Substitutions in a nanobody modelled against a Streptomyces peptidase inhibitor

Target, a Streptomyces peptidase inhibitor: MRMRLFALLGATLIATLPLTTQTASAATRCASGKICTWQKADFGGTKHTYGKDNGCYPRSGRSVSNQSGKLITVYKDASCYGSHFDIKPGHYSDKTPWPVKSMAVWG

Starting nanobody, numbered sequentially: DVQLVESGGGLVQAGGSLGLSCAASGTSSKIFPMGWYRQAPGKQREMVATSYTGGATEYADSAKGRFTISRDNAKNTVYLQMNSLKPEDTAVYYCNYLGFISRPSLKRYWGQGTQVTVSS

Modelled complex:
Amino acid sequence: MRMRLFALLGATLIATLPLTTQTASAATRCASGKICTWQKADFGGTKHTYGKDNGCYPRSGRSVSNQSGKLITVYKDASCYGSHFDIKPGHYSDKTPWPVKSMAVWG
Amino acid sequence: DVQLVESGGGLVQAGGSLGLSCAASGTSSKIFPMGWYRQAPGKQREMVATSYTGGATEYADSAKGRFTISRDNAKNTVYLQMNSLKPEDTAVYYCNYLGFISRPSLKRYWGQGTQVTVSS
């Protein structure tokens, strides 16, 4: 009988799902040309959407998506100060190491 | 090169008011933050108020409701109006300008500082 058991089903399902089905939902996506932050890690909680003009901004979050086409830097302290790291165009952070308090957008 | 010149510091009684100004030269960029930090003896320098790109402002909790930052883009000057001053506001106040040197480099410029002393 065990042909109907077909272990192929299980392997095929699991092997493909992590890469394709784990893409963010529409609520977690960040539109082209925008920068998005979320209150919680993993693109959860309140979402804020921002434009891409160069500068330093008081922007907060625990997850960040950079779809602006520009380099951004997120900072632990206000006024683009303190601990920081870069998020390249098209990239994101699903959990920043600390709550972000400010962000620089580079031209 | 960017240079920052603070003025307006001095001695004032508790409950009084004082206005600081900081003129920036060597830059024409009005889209970058300018602001005020302060440092009391034995303490770390802390943000007091920042005028961000686009005109948004931010204040330390200790300054909210008492201090107002404003900016004159034509003069490339930032102001800090300090009202209801308390002895704990005693510190050297530093002007700060955040300049984009080249991507991704960012440089903070500081003034020499101006002393604010609030007597009880």

All structures and changes in binding described here come from computation, not experiment.

(1) The first mutant carries p.Arg103Leu and p.Leu106Val in the nanobody's CDR3, and its predicted binding is weaker than that of the starting design. One substitution removes a positive charge and the other shortens a hydrophobic side chain. Neither design can be placed reliably on the target, so no contact explains the difference.

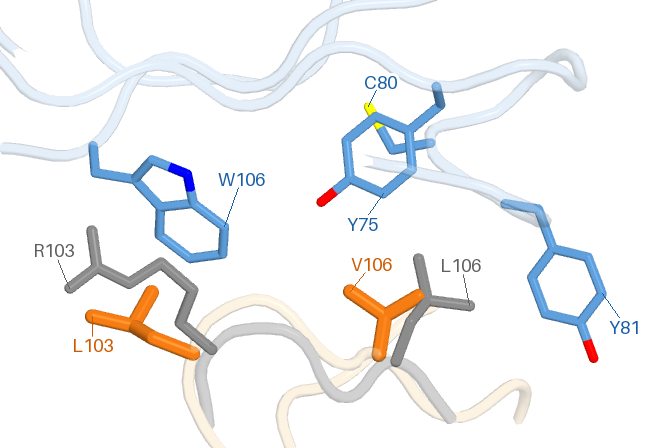
p.Leu106Val and p.Arg103Leu near target Tyr75, Tyr81 and Trp106, with the old binder laid onto the new pose (old side chains gray, new ones orange, target residues blue). In every panel, a dashed line is a polar contact in that particular model; some don't hold up in repeat predictions, and the text doesn't count them.

(2) With p.Phe100Leu and p.Arg103Tyr in CDR3, predicted binding is essentially unchanged. Contacts can now be assigned: Leu100 lies against target Gly55, Cys56, Ala104 and Trp106, and Tyr103 against target Leu71 and Trp106. These largely nonpolar partners suit both side chains, yet no clear advantage follows, and the starting design is kept.

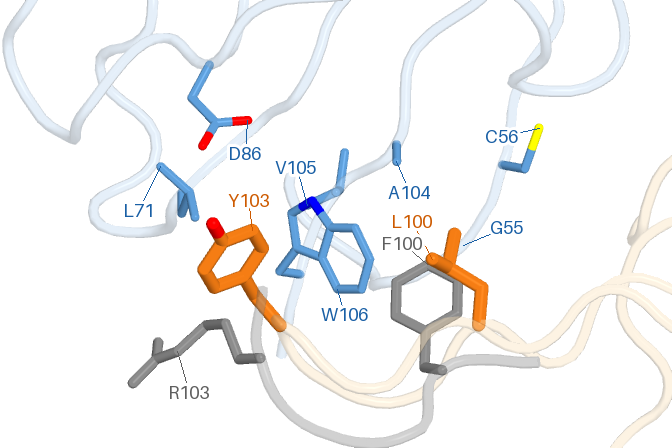
p.Phe100Leu and p.Arg103Tyr with target Gly55, Cys56, Leu71, Ala104 and Trp106.

(3) Combining p.Ala56Trp in CDR2 with p.Leu98Tyr and p.Arg108Met in CDR3 is predicted to destabilize the complex. The mutant gains two bulky aromatic side chains and loses a charged hydrogen-bond donor. Its position on the target is as uncertain as that of the starting design, leaving the cause open.

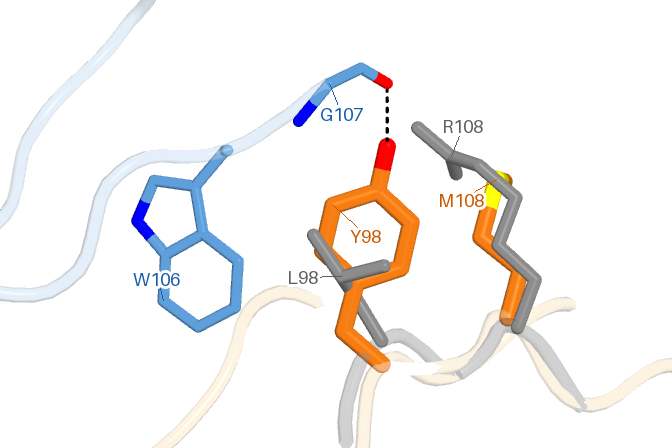
p.Leu98Tyr and p.Arg108Met near target Trp106 and Gly107, with the old binder laid onto the new pose.

(4) For p.Tyr52Ser in CDR2, together with p.Arg103Gly and p.Arg108Tyr in CDR3, the predicted effect is negative. An aromatic ring is lost from CDR2, and CDR3 loses two positive charges while gaining a flexible glycine. Again there are no dependable contacts to compare, and the starting design stays.

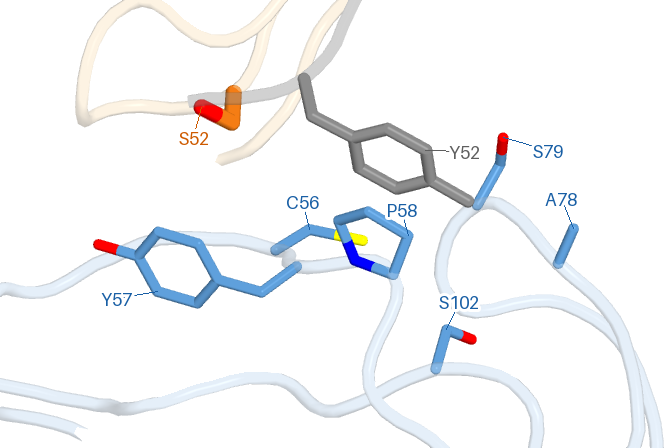
p.Tyr52Ser with target Cys56, Tyr57, Pro58 and Ser79.

(5) The modelled interaction gets stronger with p.Phe32Trp in CDR1 and p.Ser105Arg in CDR3. Where the starting design has no defined binding mode, Trp32 now rests on target Gly55, Cys56 and Trp106, while Arg105 only grazes target Trp106. The broad indole ring plausibly covers the surface left open by the glycine, although the two substitutions are not tested separately. This mutant becomes the best design so far.

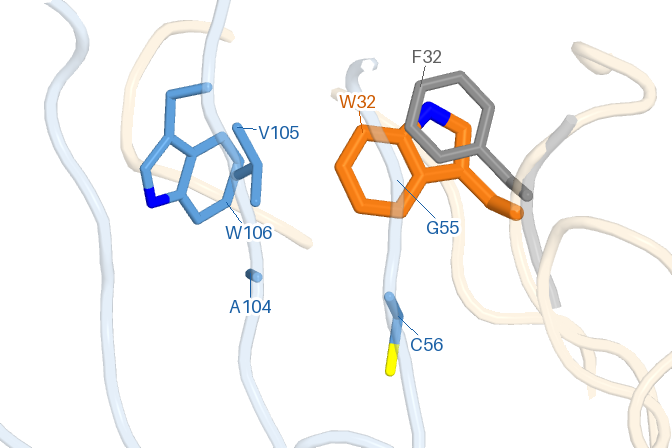
p.Phe32Trp with target Gly55, Cys56, Ala104 and Trp106.

(6) Adding p.Glu58Thr in CDR2 and p.Pro104Leu in CDR3 leaves predicted binding about where it was. Glu58 only brushes target Pro58 and Ala78, whereas Thr58 sits against that proline. Leu104 meets the same target residues as Pro104, namely Leu71 and Trp106. Meanwhile, the nanobody's Arg103 loses its contact with target Trp106 and its hydrogen bond to the backbone of target Gly107. Gains and losses may cancel, and neither substitution is kept.

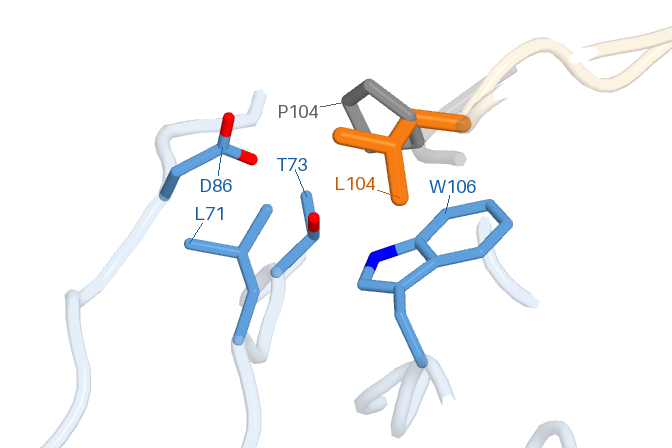
p.Pro104Leu with target Leu71, Thr73, Asp86 and Trp106.

(7) A mutant with p.Glu58Met in CDR2 and p.Arg103Trp in CDR3 has weaker predicted binding than the best design so far. Glu58 makes only marginal contact, but Arg103 lies against target Trp106 and Gly107 and hydrogen-bonds to the latter's backbone. Gly107 ends the target chain, and tryptophan may be a poorer partner there than a flexible, positively charged donor. The mutant has no dependable placement in which to check this.

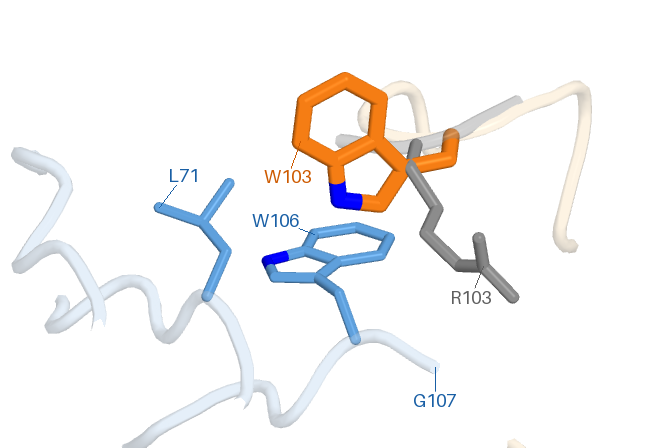
p.Arg103Trp with target Leu71, Trp106 and Gly107.

(8) Together, p.Pro33Trp in CDR1 and p.Glu58Val in CDR2 are predicted to destabilize the complex. Pro33 sits against target Cys56, right beside the nanobody's Trp32, and a second indole may be too large for that space. The valine also removes the light contact's charged partner near target Pro58 and Ala78. The binding mode becomes uncertain, and mutant 5 remains the best design so far.

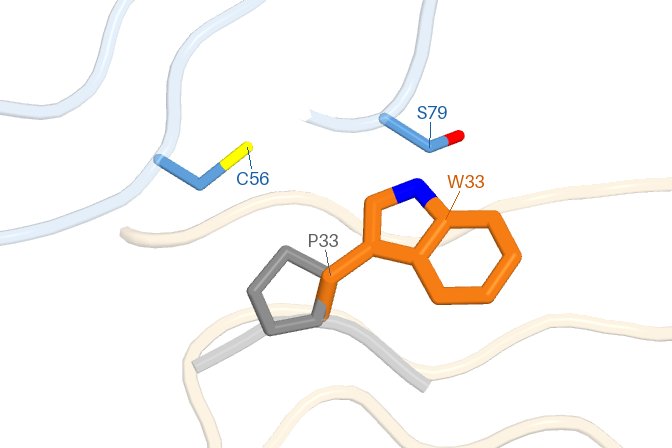
p.Pro33Trp with target Cys56 and Ser79.

(9) With p.Pro33Val in CDR1 and p.Ser102Ala in CDR3, predicted binding is much stronger. Val33 retains the proline's contact with target Cys56. Ala102 just reaches target Trp106, whereas Ser102 has no consistent partner, and the nanobody's Ile31 loses its contact with target Asn54. These small shifts do not explain so large a gain. Valine may fit the cysteine more closely or allow a better backbone shape, but its share is not isolated. Both substitutions are carried forward.

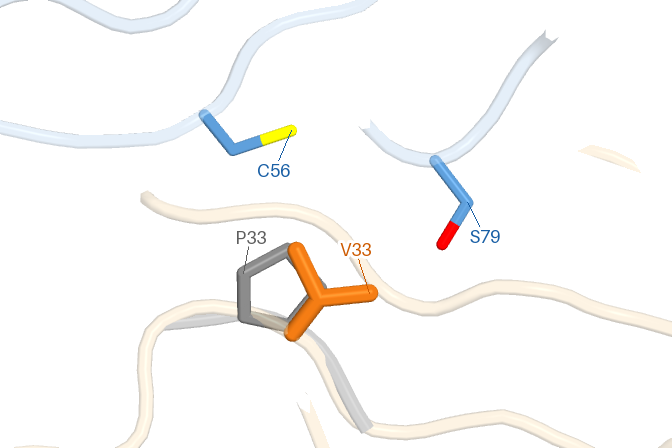
p.Pro33Val with target Cys56 and Ser79.

(10) The predicted effect of p.Tyr52Ile in CDR2 with p.Pro104Arg in CDR3 is strongly negative. In the best design so far, Tyr52 spans target Cys56, Tyr57, Pro58 and Ser79 and hydrogen-bonds to the Ser79 backbone, while Pro104 rests on target Trp106. Isoleucine has neither the ring nor the hydroxyl of tyrosine, and arginine brings charge to a nonpolar contact. Either could contribute, and the mutant no longer adopts a well-defined position.

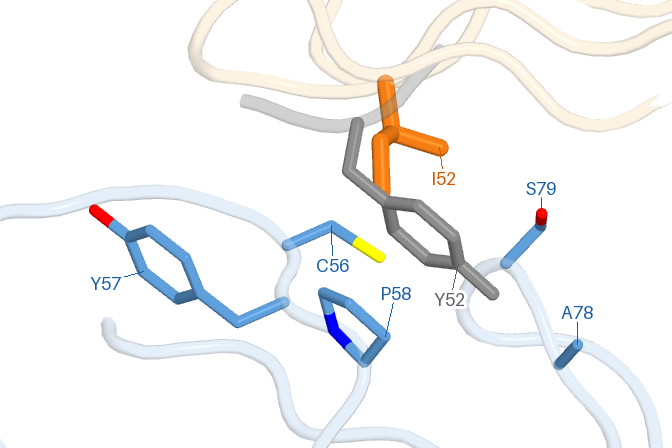
p.Tyr52Ile with target Cys56, Tyr57, Pro58 and Ser79.

(11) The modelled interaction gets much weaker when p.Trp32Leu, p.Tyr52Met and p.Arg108Thr are combined, one in each CDR. Trp32 covers target Asn54, Gly55, Cys56 and Trp106, and Tyr52 makes the contacts just described. Arg108 hydrogen-bonds to target Ser79 and to the backbones of Ser79 and Cys80, and lies along target Tyr81. The replacements lack the aromatic area or the reach for these roles. No reliable complex results, and the loss cannot be divided among the three.

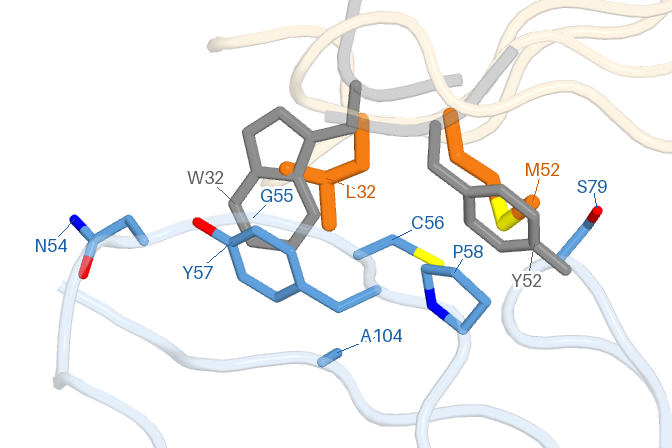
p.Tyr52Met and p.Trp32Leu with target Asn54, Gly55, Cys56, Tyr57, Pro58 and Ser79.

(12) Introducing p.Val33Ser in CDR1 and p.Leu98Arg in CDR3 is predicted to destabilize the complex severely. Val33 and Leu98 both touch target Cys56, giving it hydrophobic surroundings. A hydroxyl and a charged group would probably be costly to bury there, which is consistent with the mutant's uncertain placement.

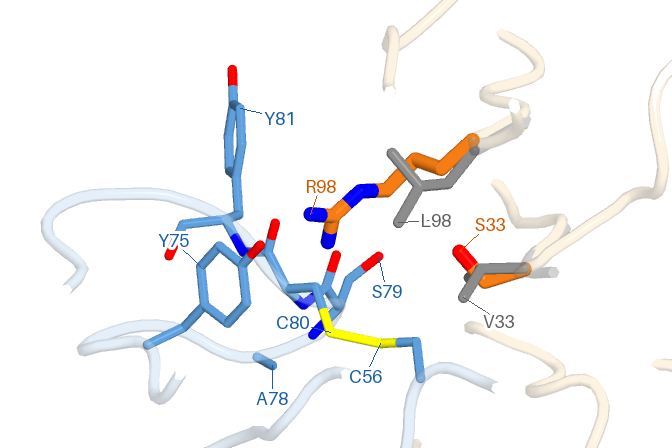
p.Leu98Arg and p.Val33Ser near target Cys56, Ser79, Cys80 and Tyr81, with the mutant laid onto the earlier design's pose.

(13) The next mutant has p.Val33Pro in CDR1, p.Thr53Ile in CDR2 and p.Ala102His in CDR3, and predicted binding is far weaker. Thr53 contacts target Gly55 and Tyr57 and hydrogen-bonds to the backbone of target Cys56 through both its main chain and its side chain. Isoleucine cannot supply the side-chain bond. The mutant also undoes the valine beside target Cys56 and puts a larger residue near target Trp106. Its binding mode is unresolved, so mutant 9 is retained.

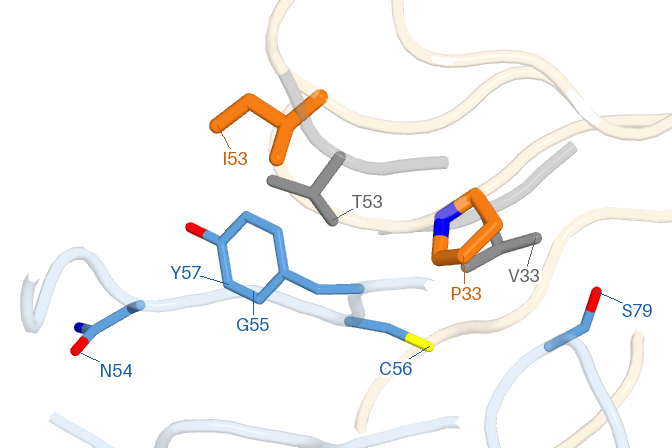
p.Thr53Ile and p.Val33Pro with target Gly55, Cys56, Tyr57 and Ser79.

(14) Three substitutions, p.Gly54Asp in CDR2 and p.Phe100Arg and p.Pro104Leu in CDR3, are predicted to stabilize the complex. Asp54 reaches target Tyr57, whereas the glycine has no lasting contact. Arg100 keeps the phenylalanine's contact with target Trp106 and adds a hydrogen bond to the backbone of target Gly107. Leu104 touches target Leu71 as well as Trp106, though the nanobody's Arg103 loses contact with that tryptophan. Since p.Pro104Leu is also part of the neutral mutant 6, its value may depend on context. All three enter the best design so far.

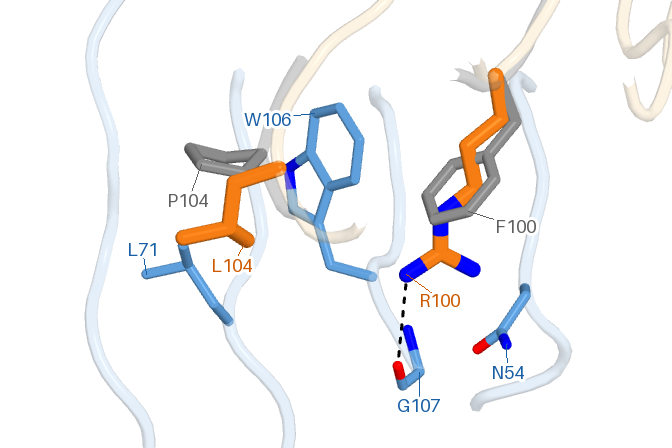
p.Pro104Leu and p.Phe100Arg with target Leu71, Trp106 and Gly107.

(15) Within CDR2, p.Thr50Leu, p.Tyr52Arg and p.Glu58Tyr have a large negative predicted effect. Thr50 sits against target Ser79, Tyr52 bridges that serine and target Cys56 to Pro58, and Glu58 skims target Pro58 and Ala78. Arginine can donate hydrogen bonds but may not reproduce the fit of the tyrosine ring, and the two enlarged neighbours could crowd the site. The new contacts cannot be established.

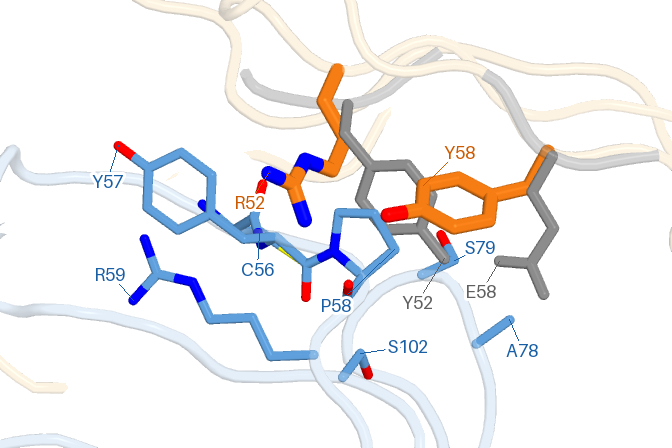
p.Tyr52Arg and p.Glu58Tyr near target Cys56, Pro58, Ala78 and Ser79, with the mutant laid onto the earlier design's pose.

(16) With p.Leu106Phe and p.Arg108Trp in CDR3, the modelled interaction gets much weaker. Phe106 keeps the leucine's contact with target Trp106 and adds target Ala104. Trp108 lies against target Ser79 and Tyr81 but makes none of the arginine's hydrogen bonds to Ser79 and Cys80. This suggests that extra aromatic surface cannot replace that polar network, although the phenylalanine may share responsibility.

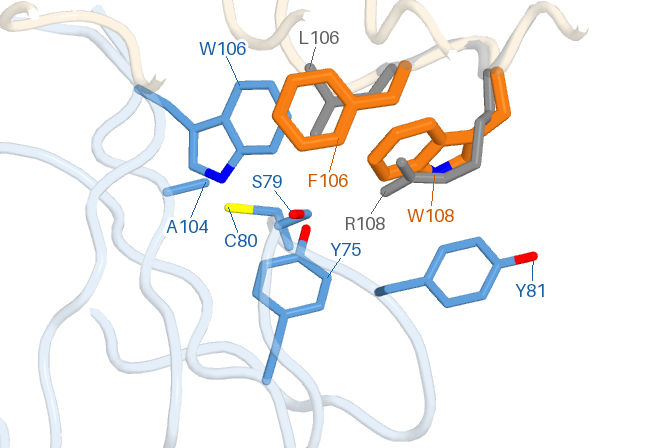
p.Arg108Trp and p.Leu106Phe with target Ser79, Cys80, Tyr81, Ala104 and Trp106.

(17) Predicted binding falls sharply with p.Tyr52Thr and p.Thr53Ser in CDR2. Thr52 only skims target Cys56, Tyr57 and Pro58, and the hydrogen bond to the target Ser79 backbone is gone. Ser53 holds no consistent contact, so the bonds to target Cys56 disappear too, and the nanobody's Arg108 loses a hydrogen bond to Ser79. Both replacements keep a hydroxyl, so size and shape appear to matter as well.

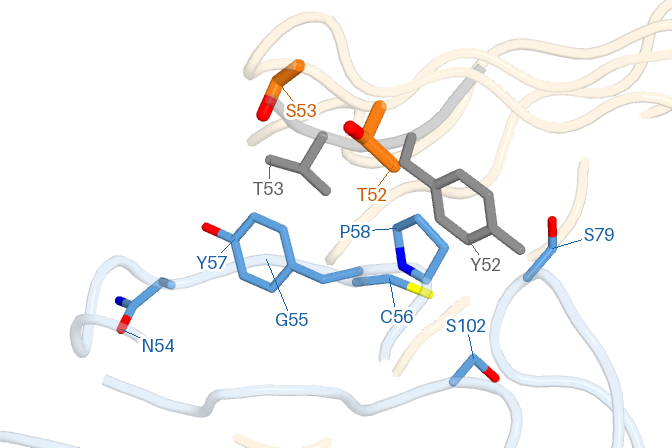
p.Tyr52Thr and p.Thr53Ser with target Gly55, Cys56, Tyr57, Pro58 and Ser79.

The best design overall is mutant 14, which carries p.Phe32Trp, p.Pro33Val, p.Gly54Asp, p.Phe100Arg, p.Ser102Ala, p.Pro104Leu and p.Ser105Arg. Its predicted binding is far stronger than that of the starting design, and its interface is modelled with confidence.

Final nanobody: DVQLVESGGGLVQAGGSLGLSCAASGTSSKIWVMGWYRQAPGKQREMVATSYTDGATEYADSAKGRFTISRDNAKNTVYLQMNSLKPEDTAVYYCNYLGRIARLRLKRYWGQGTQVTVSS

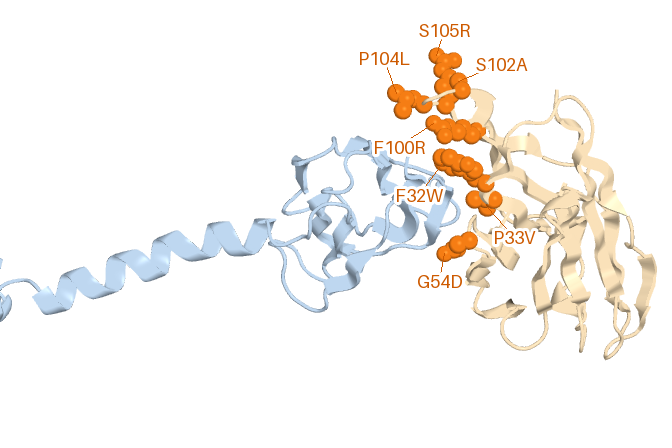
The final complex, with the target pale blue, the nanobody pale orange and side chains that differ from the start as orange spheres.

The predictions favor a binder that covers three patches of this target, though the role of each position is inferred from combined substitutions. Along the target strand from Gly55 to Pro58, they favor a broad aromatic residue at nanobody position 32, a compact hydrophobic one at 33, tyrosine at 52 and threonine at 53 to bond with the backbone. At the target loop from Ser79 to Tyr81, they favor arginine at nanobody position 108 for its hydrogen bonds, with framework Tyr37 and Trp110 against target Tyr81. Around target Leu71, Trp106 and Gly107, they favor leucines at nanobody positions 104 and 106 and an arginine at 100 that reaches the target backbone. They disfavor replacing the nanobody's Tyr52, Thr53 or Arg108, putting polar or very bulky groups at 33 or charge at 98, and trading backbone hydrogen bonds for hydrophobic bulk.